Side-chain substitutions in a minibinder against a bacterial PIN domain nuclease

The target is a bacterial PIN domain nuclease, with this sequence: MTFMNDRYFIDTNIIVYAHDNTYPDKQLKAQEIIFNGMRKNNGVISAQVLSEFFVTVTKKNKQNYSVPAAKHEILLLSHLQVVDIDYDMIIRAIDFKGLYHLSYWDSLILSAAERSDCSTLFSEDLNHGQNYNEIKCINPFLS

The starting minibinder is: DDEDEEELEKKAKKIIKEVKKEFKKEGIKITEFQAEQIFYIILRAMEKGDLDDDEVWEFVKKILKELR

Here is the predicted structure of the unmutated complex.
């Protein structure tokens, strides 16, 4: 995977795959995205991503992390660029939901990516190759 | 330049090996994924901060404290 110096946003599903041993090829790819983002200081996540990560990885039918183990992972992830959620981002997400026919939660991810000046959004759940307000969504697991 | 980056990478790898040894003595294991994250975090800090050896170790100790 060729990484640019431009900022990119990492959706929750990518972060979760980095911790999912059941899909080793996806795990490796997701980890590379995180490593590059930490090394070049151009990888972005939001408070929503961290919250969704915690809920997901602590489920018994998922990674089944203990609360302290999940917190340790969040502490390391905080060395990416972390965007807080504020009122204006919520309003912007509502506009995006109408404009792009996305779920609200996906629209809030997009709003955070826009706030952070990301040119790319890595996600498995959005349409690969589609531009959302000049932010290109890439599913890193395709091809 | 490329030679400076390679030298920083070697230094960061030595630090990670010592971190693993130190935690092993305490009976604490970090995962390989955690170690690789710490490696890239340290590498960025050394490059951006122009840290000397003592400053790098103080930065590493802060990260390790959070993981204990």
């Amino acid at each position: 995977m060729t990484f640019m110096n431009d900022r990119y946003f990492i959706d929750t599903n990518i972060i979760v795959y980095a911790h999912d041993n059941t899909y080793p090829d996806k795990q490796l790819k997701a980890q590379e995205i995180i490593f590059n983002g930490m090394r070049k200081n151009n990888g972005v996540i939001s408070a929503q991503v961290l919250s969704e990560f915690f809920v997901t990885v602590t489920k018994k039918n998922k990674q089944n992390y203990s609360v302290p183990a999940a917190k340790h992972e969040i502490l390391l992830l905080s060395h990416l660029q972390v965007v807080d959620i504020d009122y204006d981002m919520i309003i912007r997400a509502i506009d995006f939901k109408g404009l792009y026919h996305l779920s609200y939660w996906d629209s809030l991810i997009l709003s955070a990516a826009e706030r952070s000046d990301c040119s790319t959004l890595f996600s498995e759940d959005l349409n690969h190759g589609q531009n959302y307000n000049e932010i290109k969504c890439i599913n890193p697991f395709l091809s | 330049d490329d030679e400076d980056e390679e030298e920083l990478e070697k230094k960061a790898k030595k630090i990670i090996k010592e971190v693993k040894k130190e935690f092993k003595k305490e009976g604490i294991k970090i995962t390989e994924f955690q170690a690789e994250q710490i490696f890239y975090i340290i590498l960025r800090a050394m490059e951006k901060g122009d840290l000397d050896d003592d400053e790098v170790w103080e930065f590493v100790k802060k990260i390790l404290k959070e993981l204990r």

All structures and outcomes described here come from computation, and no affinity has been measured.

The first trial makes the substitution p.Ile41Glu in the binder's second helix, and predicted affinity decreases sharply. Ile41 lies against Met38 and His79 of the target, whereas the glutamate variant cannot be placed on the target with any confidence. A likely reason is that a carboxylate is costly to remove from water and gains little from a methionine neighbour. The starting sequence remains the working design.

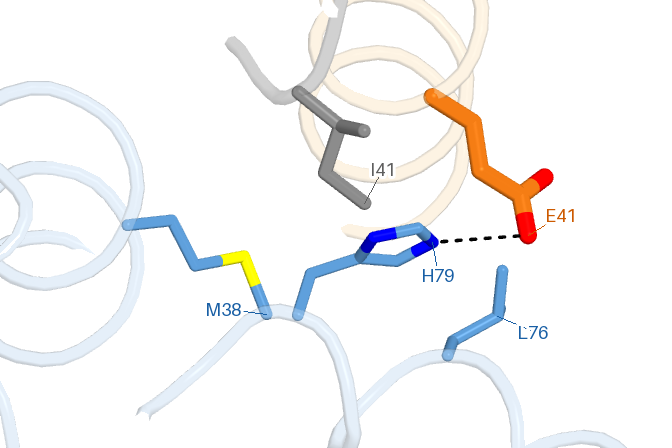
The p.Ile41Glu site, with the old side chain in gray, the new one in orange, and target residues Met38, Leu76 and His79 in blue. Each close-up shows one of several predicted models, with close polar atoms joined by dashes; only those that persist from model to model count as bonds in the text.

With p.Glu5Pro, in the first helix, predicted affinity is essentially unchanged. Glu5 forms a salt bridge with target Arg39, and proline makes no lasting contact. Binder Glu9 now pairs with that arginine, which may compensate for the loss. The substitution is not adopted.

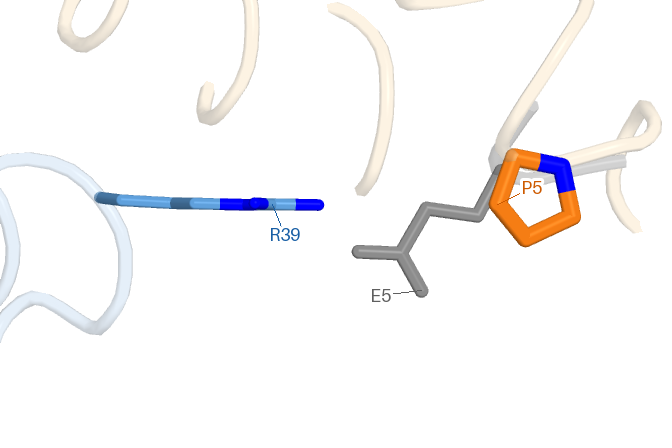
The p.Glu5Pro substitution, shown with target Arg39.

At the same position, p.Glu5Leu leaves predicted affinity about where it was. Leucine only grazes target Arg39, and this time no replacement salt bridge appears. The Glu5 bridge therefore seems dispensable, perhaps because binder Glu47 also pairs with the arginine. The working design keeps Glu5.

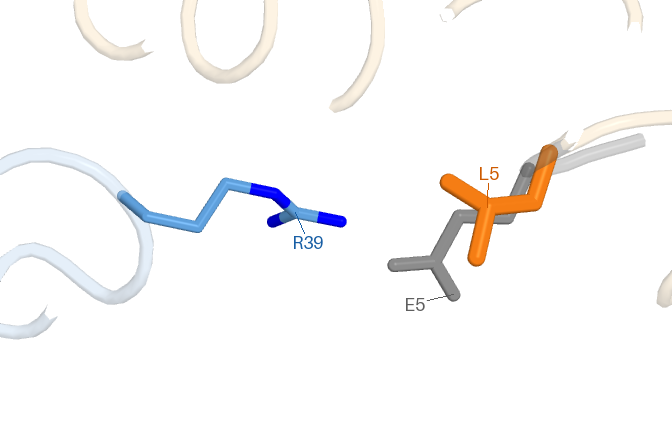
The p.Glu5Leu substitution, shown with target Arg39.

The next trial introduces p.Leu43Arg in the second helix, and there is a large decrease in predicted affinity. Leu43 rests against target Arg39, whose aliphatic stem can serve as a nonpolar surface. Arg43 still touches it but brings one positive charge close to another, a probable source of repulsion. A new backbone hydrogen bond from binder Arg68 to target His72 does not make up the difference, and the variant is dropped.

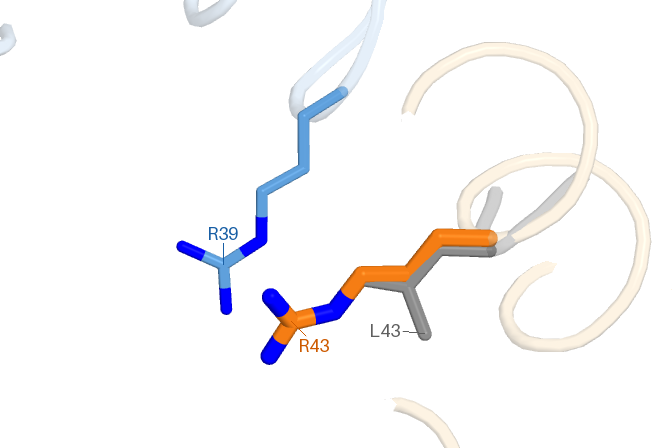
The p.Leu43Arg substitution, shown with target Arg39.

When p.Gln37Phe and p.Leu43Gln are made together in the second helix, predicted affinity decreases steeply. Phe37 keeps the glutamine's contacts with target Phe35, Met38 and Leu76 and extends to Ile34, Leu77 and Leu80. Binder Phe33 and Ile38 also gain nonpolar contacts, but Gln43 loses touch with target Arg39. The ring may crowd the interface, or the leucine may be missed; the trial cannot separate these effects. More contact is evidently no guarantee of improvement, and neither substitution is kept.

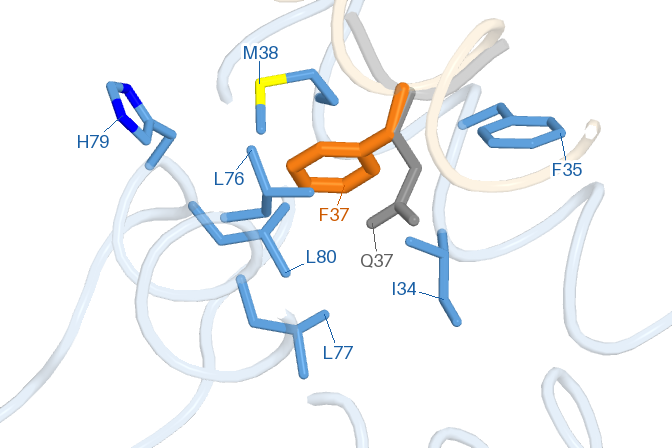
The p.Gln37Phe substitution, shown with target Ile34, Phe35, Met38, Leu76, Leu77, His79 and Leu80.

Pairing p.Arg44Asn in the second helix with p.Leu67Phe in the third increases predicted affinity. Arg44 donates hydrogen bonds to the target backbone at Met38 and His79 and to Asn41, while also lying against Arg39. The shorter Asn44 retains only the Arg39 contact. Phe67 covers target His72 and Leu76, as leucine did, and adds a backbone hydrogen bond to His72. Elsewhere, binder Gln34 settles against target Glu73, and Ile38 against Leu76. Relief of like charge near Arg39 and the broader aromatic surface are both plausible contributions, though neither is tested alone. The double variant becomes the working design.

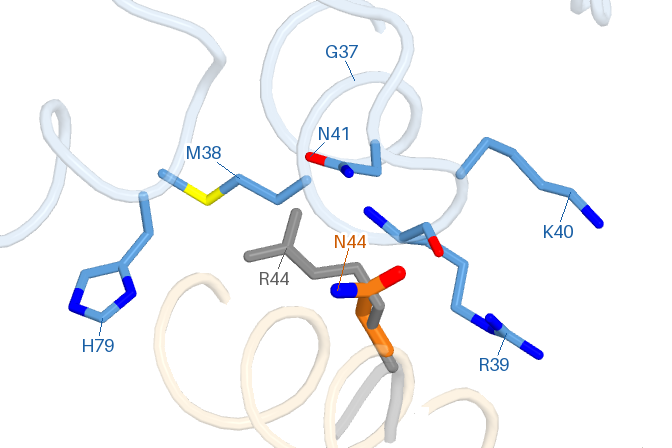
The p.Arg44Asn substitution, shown with target Gly37, Met38, Arg39, Lys40, Asn41 and His79.

In the third helix, p.Glu66Leu decreases predicted affinity. Both the old glutamate and the new leucine lie against target Leu75, and binder Gln37 gains a hydrogen bond to target Glu73. Matching leucine with leucine looks reasonable, and these contacts do not explain the decline. The working design stays as it is.

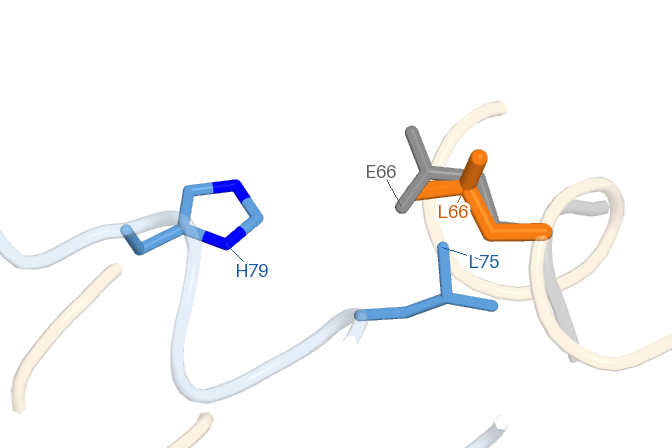
The p.Glu66Leu substitution, shown with target Leu75 and His79.

Replacing the same residue through p.Glu66Lys increases predicted affinity. Lysine merely brushes target Leu75. Binder Phe33 gains contact with target Ile34, while the Glu5 bridge to Arg39 and the close packing of Gln34 against Glu73 lapse. The hydrogen bond from Gln37 to target Glu73 appears again, but the leucine variant also has it and also lacks the acid at position 66, so neither feature alone accounts for the gain. The position may prefer a flexible, positively charged side chain, although no salt bridge supports that inference. Lys66 joins the working design.

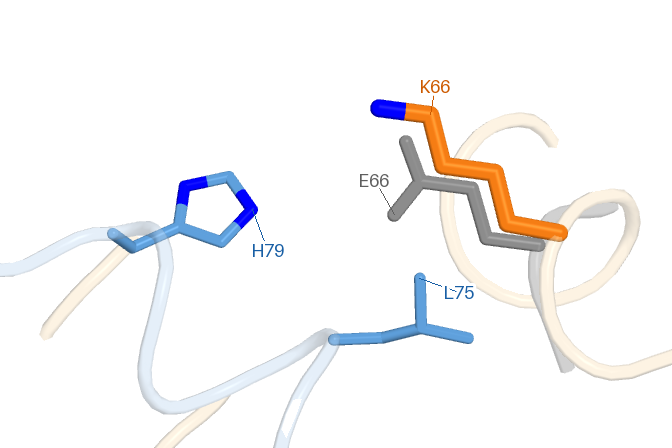
The p.Glu66Lys substitution, shown with target Leu75 and His79.

For p.Asp4Gln, near the start of the first helix, predicted affinity shows no appreciable change. Neither side chain engages the target, so removing this negative charge presumably matters little to the interface. Asp4 is retained.

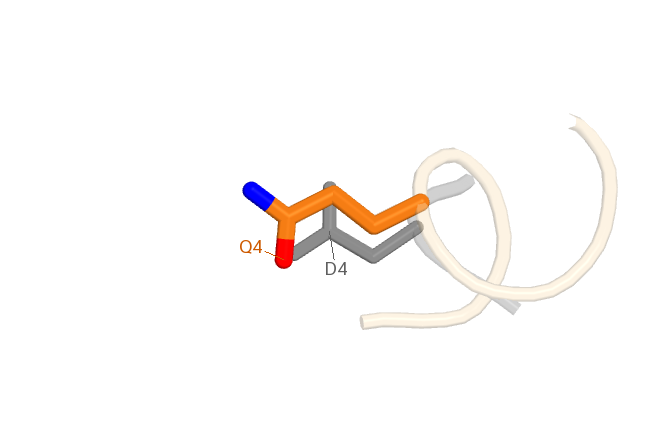
The p.Asp4Gln substitution, with no target residue near enough to draw.

The substitution p.Ala45Lys, in the second helix, leaves predicted affinity much the same. Although position 45 directly follows Asn44, neither alanine nor lysine holds a contact with the target. Successive helical residues point about a hundred degrees apart, which probably directs this one away from the interface. It is not carried forward.

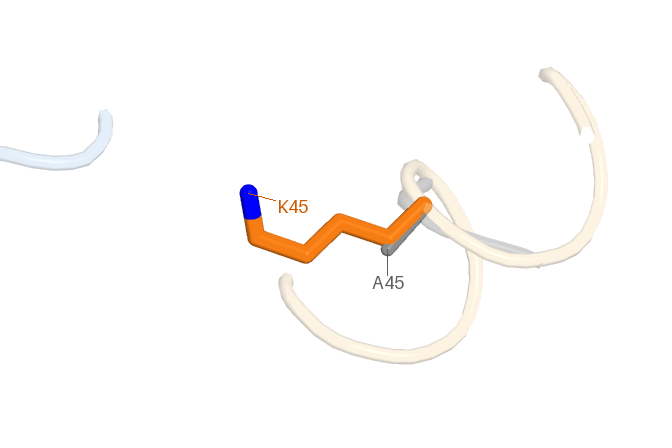
The p.Ala45Lys substitution, with no target residue close by.

Combining p.Glu18Asp in the first helix with p.Ala45Lys keeps predicted affinity roughly level. Neither position reaches the target before or after the change, and shortening the acid preserves its charge. Both substitutions are set aside.

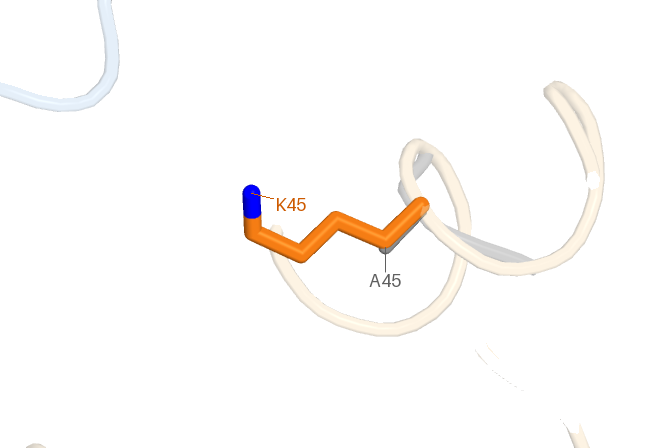
The p.Ala45Lys substitution in the double variant, with no target residue in range.

A trial of p.Gln37Ile with p.Ile41Leu, one turn apart on the second helix, produces a large decrease in predicted affinity. Ile37 still meets target Phe35, Met38 and Leu76, but its side chain cannot hydrogen-bond to Glu73. Leu41 keeps target His79 and loses Met38, suggesting that even an isomer of isoleucine may fit differently here. Binder Glu5 regains its bridge to Arg39, and Asn44 gains hydrogen bonds to target Arg39 and the Met38 backbone, without rescuing the variant. Either substitution or both could be responsible, and the working design keeps Gln37 and Ile41.

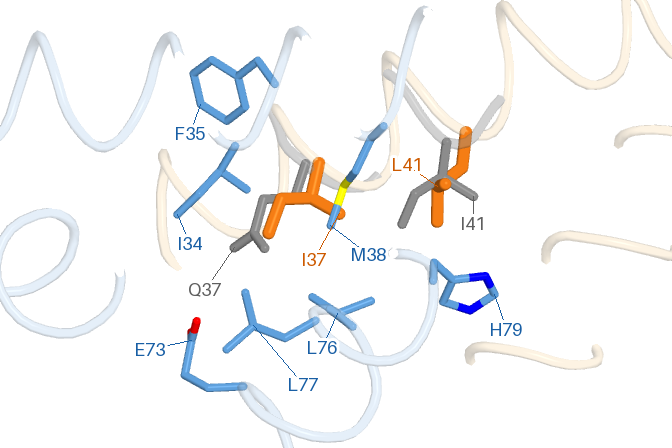
The p.Gln37Ile and p.Ile41Leu substitutions, shown with target Ile34, Phe35, Met38, Glu73, Leu76, Leu77 and His79.

After p.Lys25Ala in the first helix and p.Lys61Arg in the third, predicted affinity is about the same. Both positions stay clear of the target. Elsewhere, the Glu5 bridge returns and binder Lys66 replaces Phe67 against target Leu75, while Phe33 slips from target Ile34. These shifts seem either minor or mutually offsetting, and the pair is not adopted.

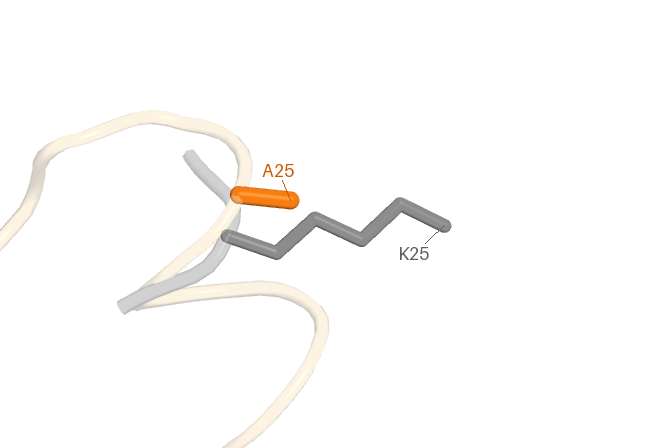
The p.Lys25Ala substitution, with no target residue near enough to show.

Next come p.Lys13Arg in the first helix and p.Lys29Pro in the loop that follows it, and predicted affinity holds steady. None of the old or new side chains maintains contact with the target, and the loop appears to tolerate proline. Binder Phe33 again loses target Ile34, suggesting that this particular contact is not essential. The working design is unaltered.

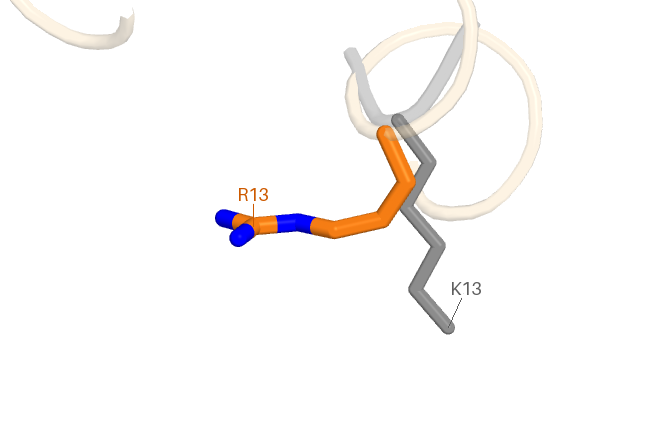
The p.Lys13Arg substitution, with no target residue nearby.

In the same loop, p.Ile28Ser brings a decrease in predicted affinity. Ile28 only just reaches target His72, and serine does not engage it. Binder Phe67 loses its backbone hydrogen bond to His72 and Phe33 loses target Ile34, although the Glu5 bridge and the Lys66 contact with Leu75 return. Since the direct contact is so light, the isoleucine may act mainly by supporting the binder's own packing near His72. Ile28 stays.

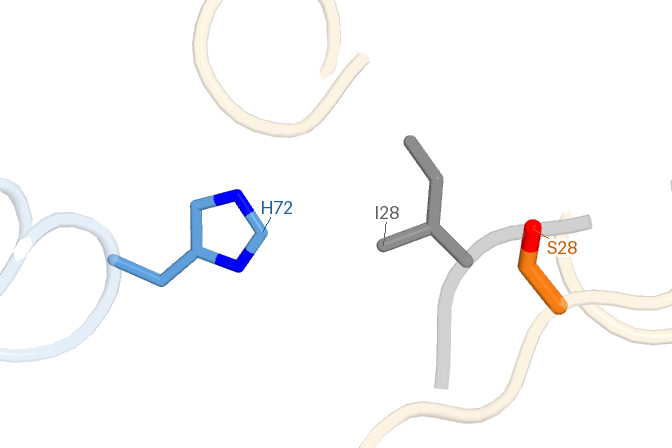
The p.Ile28Ser substitution, shown with target His72.

With p.Phe33Leu, early in the second helix, predicted affinity decreases. The phenylalanine ring spans target Ala18, His19, Gln31, Ile34 and Phe35. Leucine preserves His19, Gln31 and Phe35 but falls short of Ala18 and Ile34. Hydrophobicity alone thus seems insufficient, and the site probably benefits from the reach and flat face of a ring. The substitution is discarded.

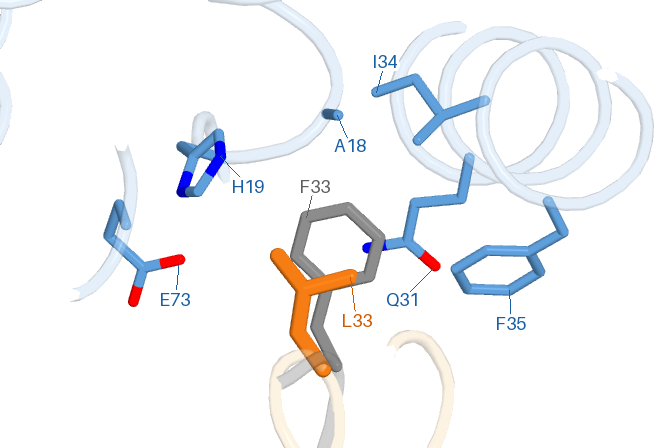
The p.Phe33Leu substitution, shown with target Ala18, His19, Gln31, Ile34, Phe35 and Glu73.

The best design overall carries p.Arg44Asn, p.Glu66Lys and p.Leu67Phe. Its predicted affinity is higher than that of the starting minibinder, and its interface is modelled with confidence.

Its sequence is: DDEDEEELEKKAKKIIKEVKKEFKKEGIKITEFQAEQIFYIILNAMEKGDLDDDEVWEFVKKILKKFR

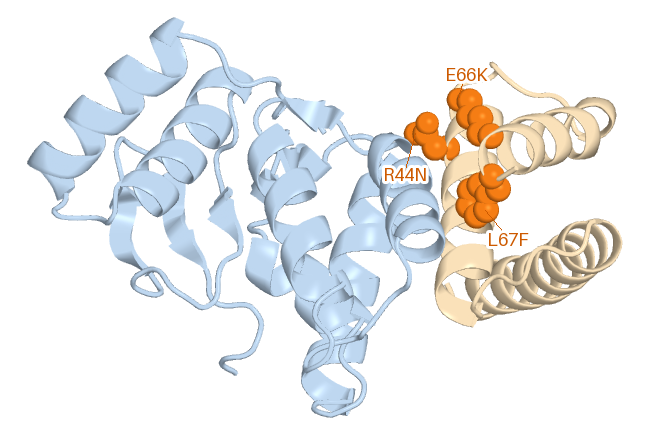
The final complex, with the target in pale blue, the binder in pale orange and the side chains that differ from the start as orange spheres.

Against this target, the predictions favor an interface carried by the binder's second helix. They favor an aromatic ring at position 33, reaching target Ala18, His19 and Phe35, and isoleucine at 41, against target Met38 and His79. Binder Gln34 and Gln37 suit the mixed surface nearby, lying against target Leu76 while hydrogen-bonding to Glu73. Both nonpolar replacements of Gln37 fare poorly, though each has a companion substitution. Binder Glu36 and Tyr40 meet target Phe35, and Ile38 meets Leu76, but these positions are untested.

Around target Arg39, the predictions favor neutral or acidic partners: Leu43 and Tyr40 for packing, Asn44 for a hydrogen bond to its backbone, and Glu47 for a salt bridge. On the third helix they favor lysine over glutamate or leucine at 66, and Phe67 against target His72, Leu75 and Leu76, with the caveat that Phe67 and Asn44 are supported only as a pair. The changes to avoid are an acid at 41, a positive charge at 43, a smaller aliphatic side chain at 33 and a small polar one at 28. Substitutions tried at binder positions 4, 5, 13, 18, 25, 29, 45 and 61 make little difference to predicted affinity.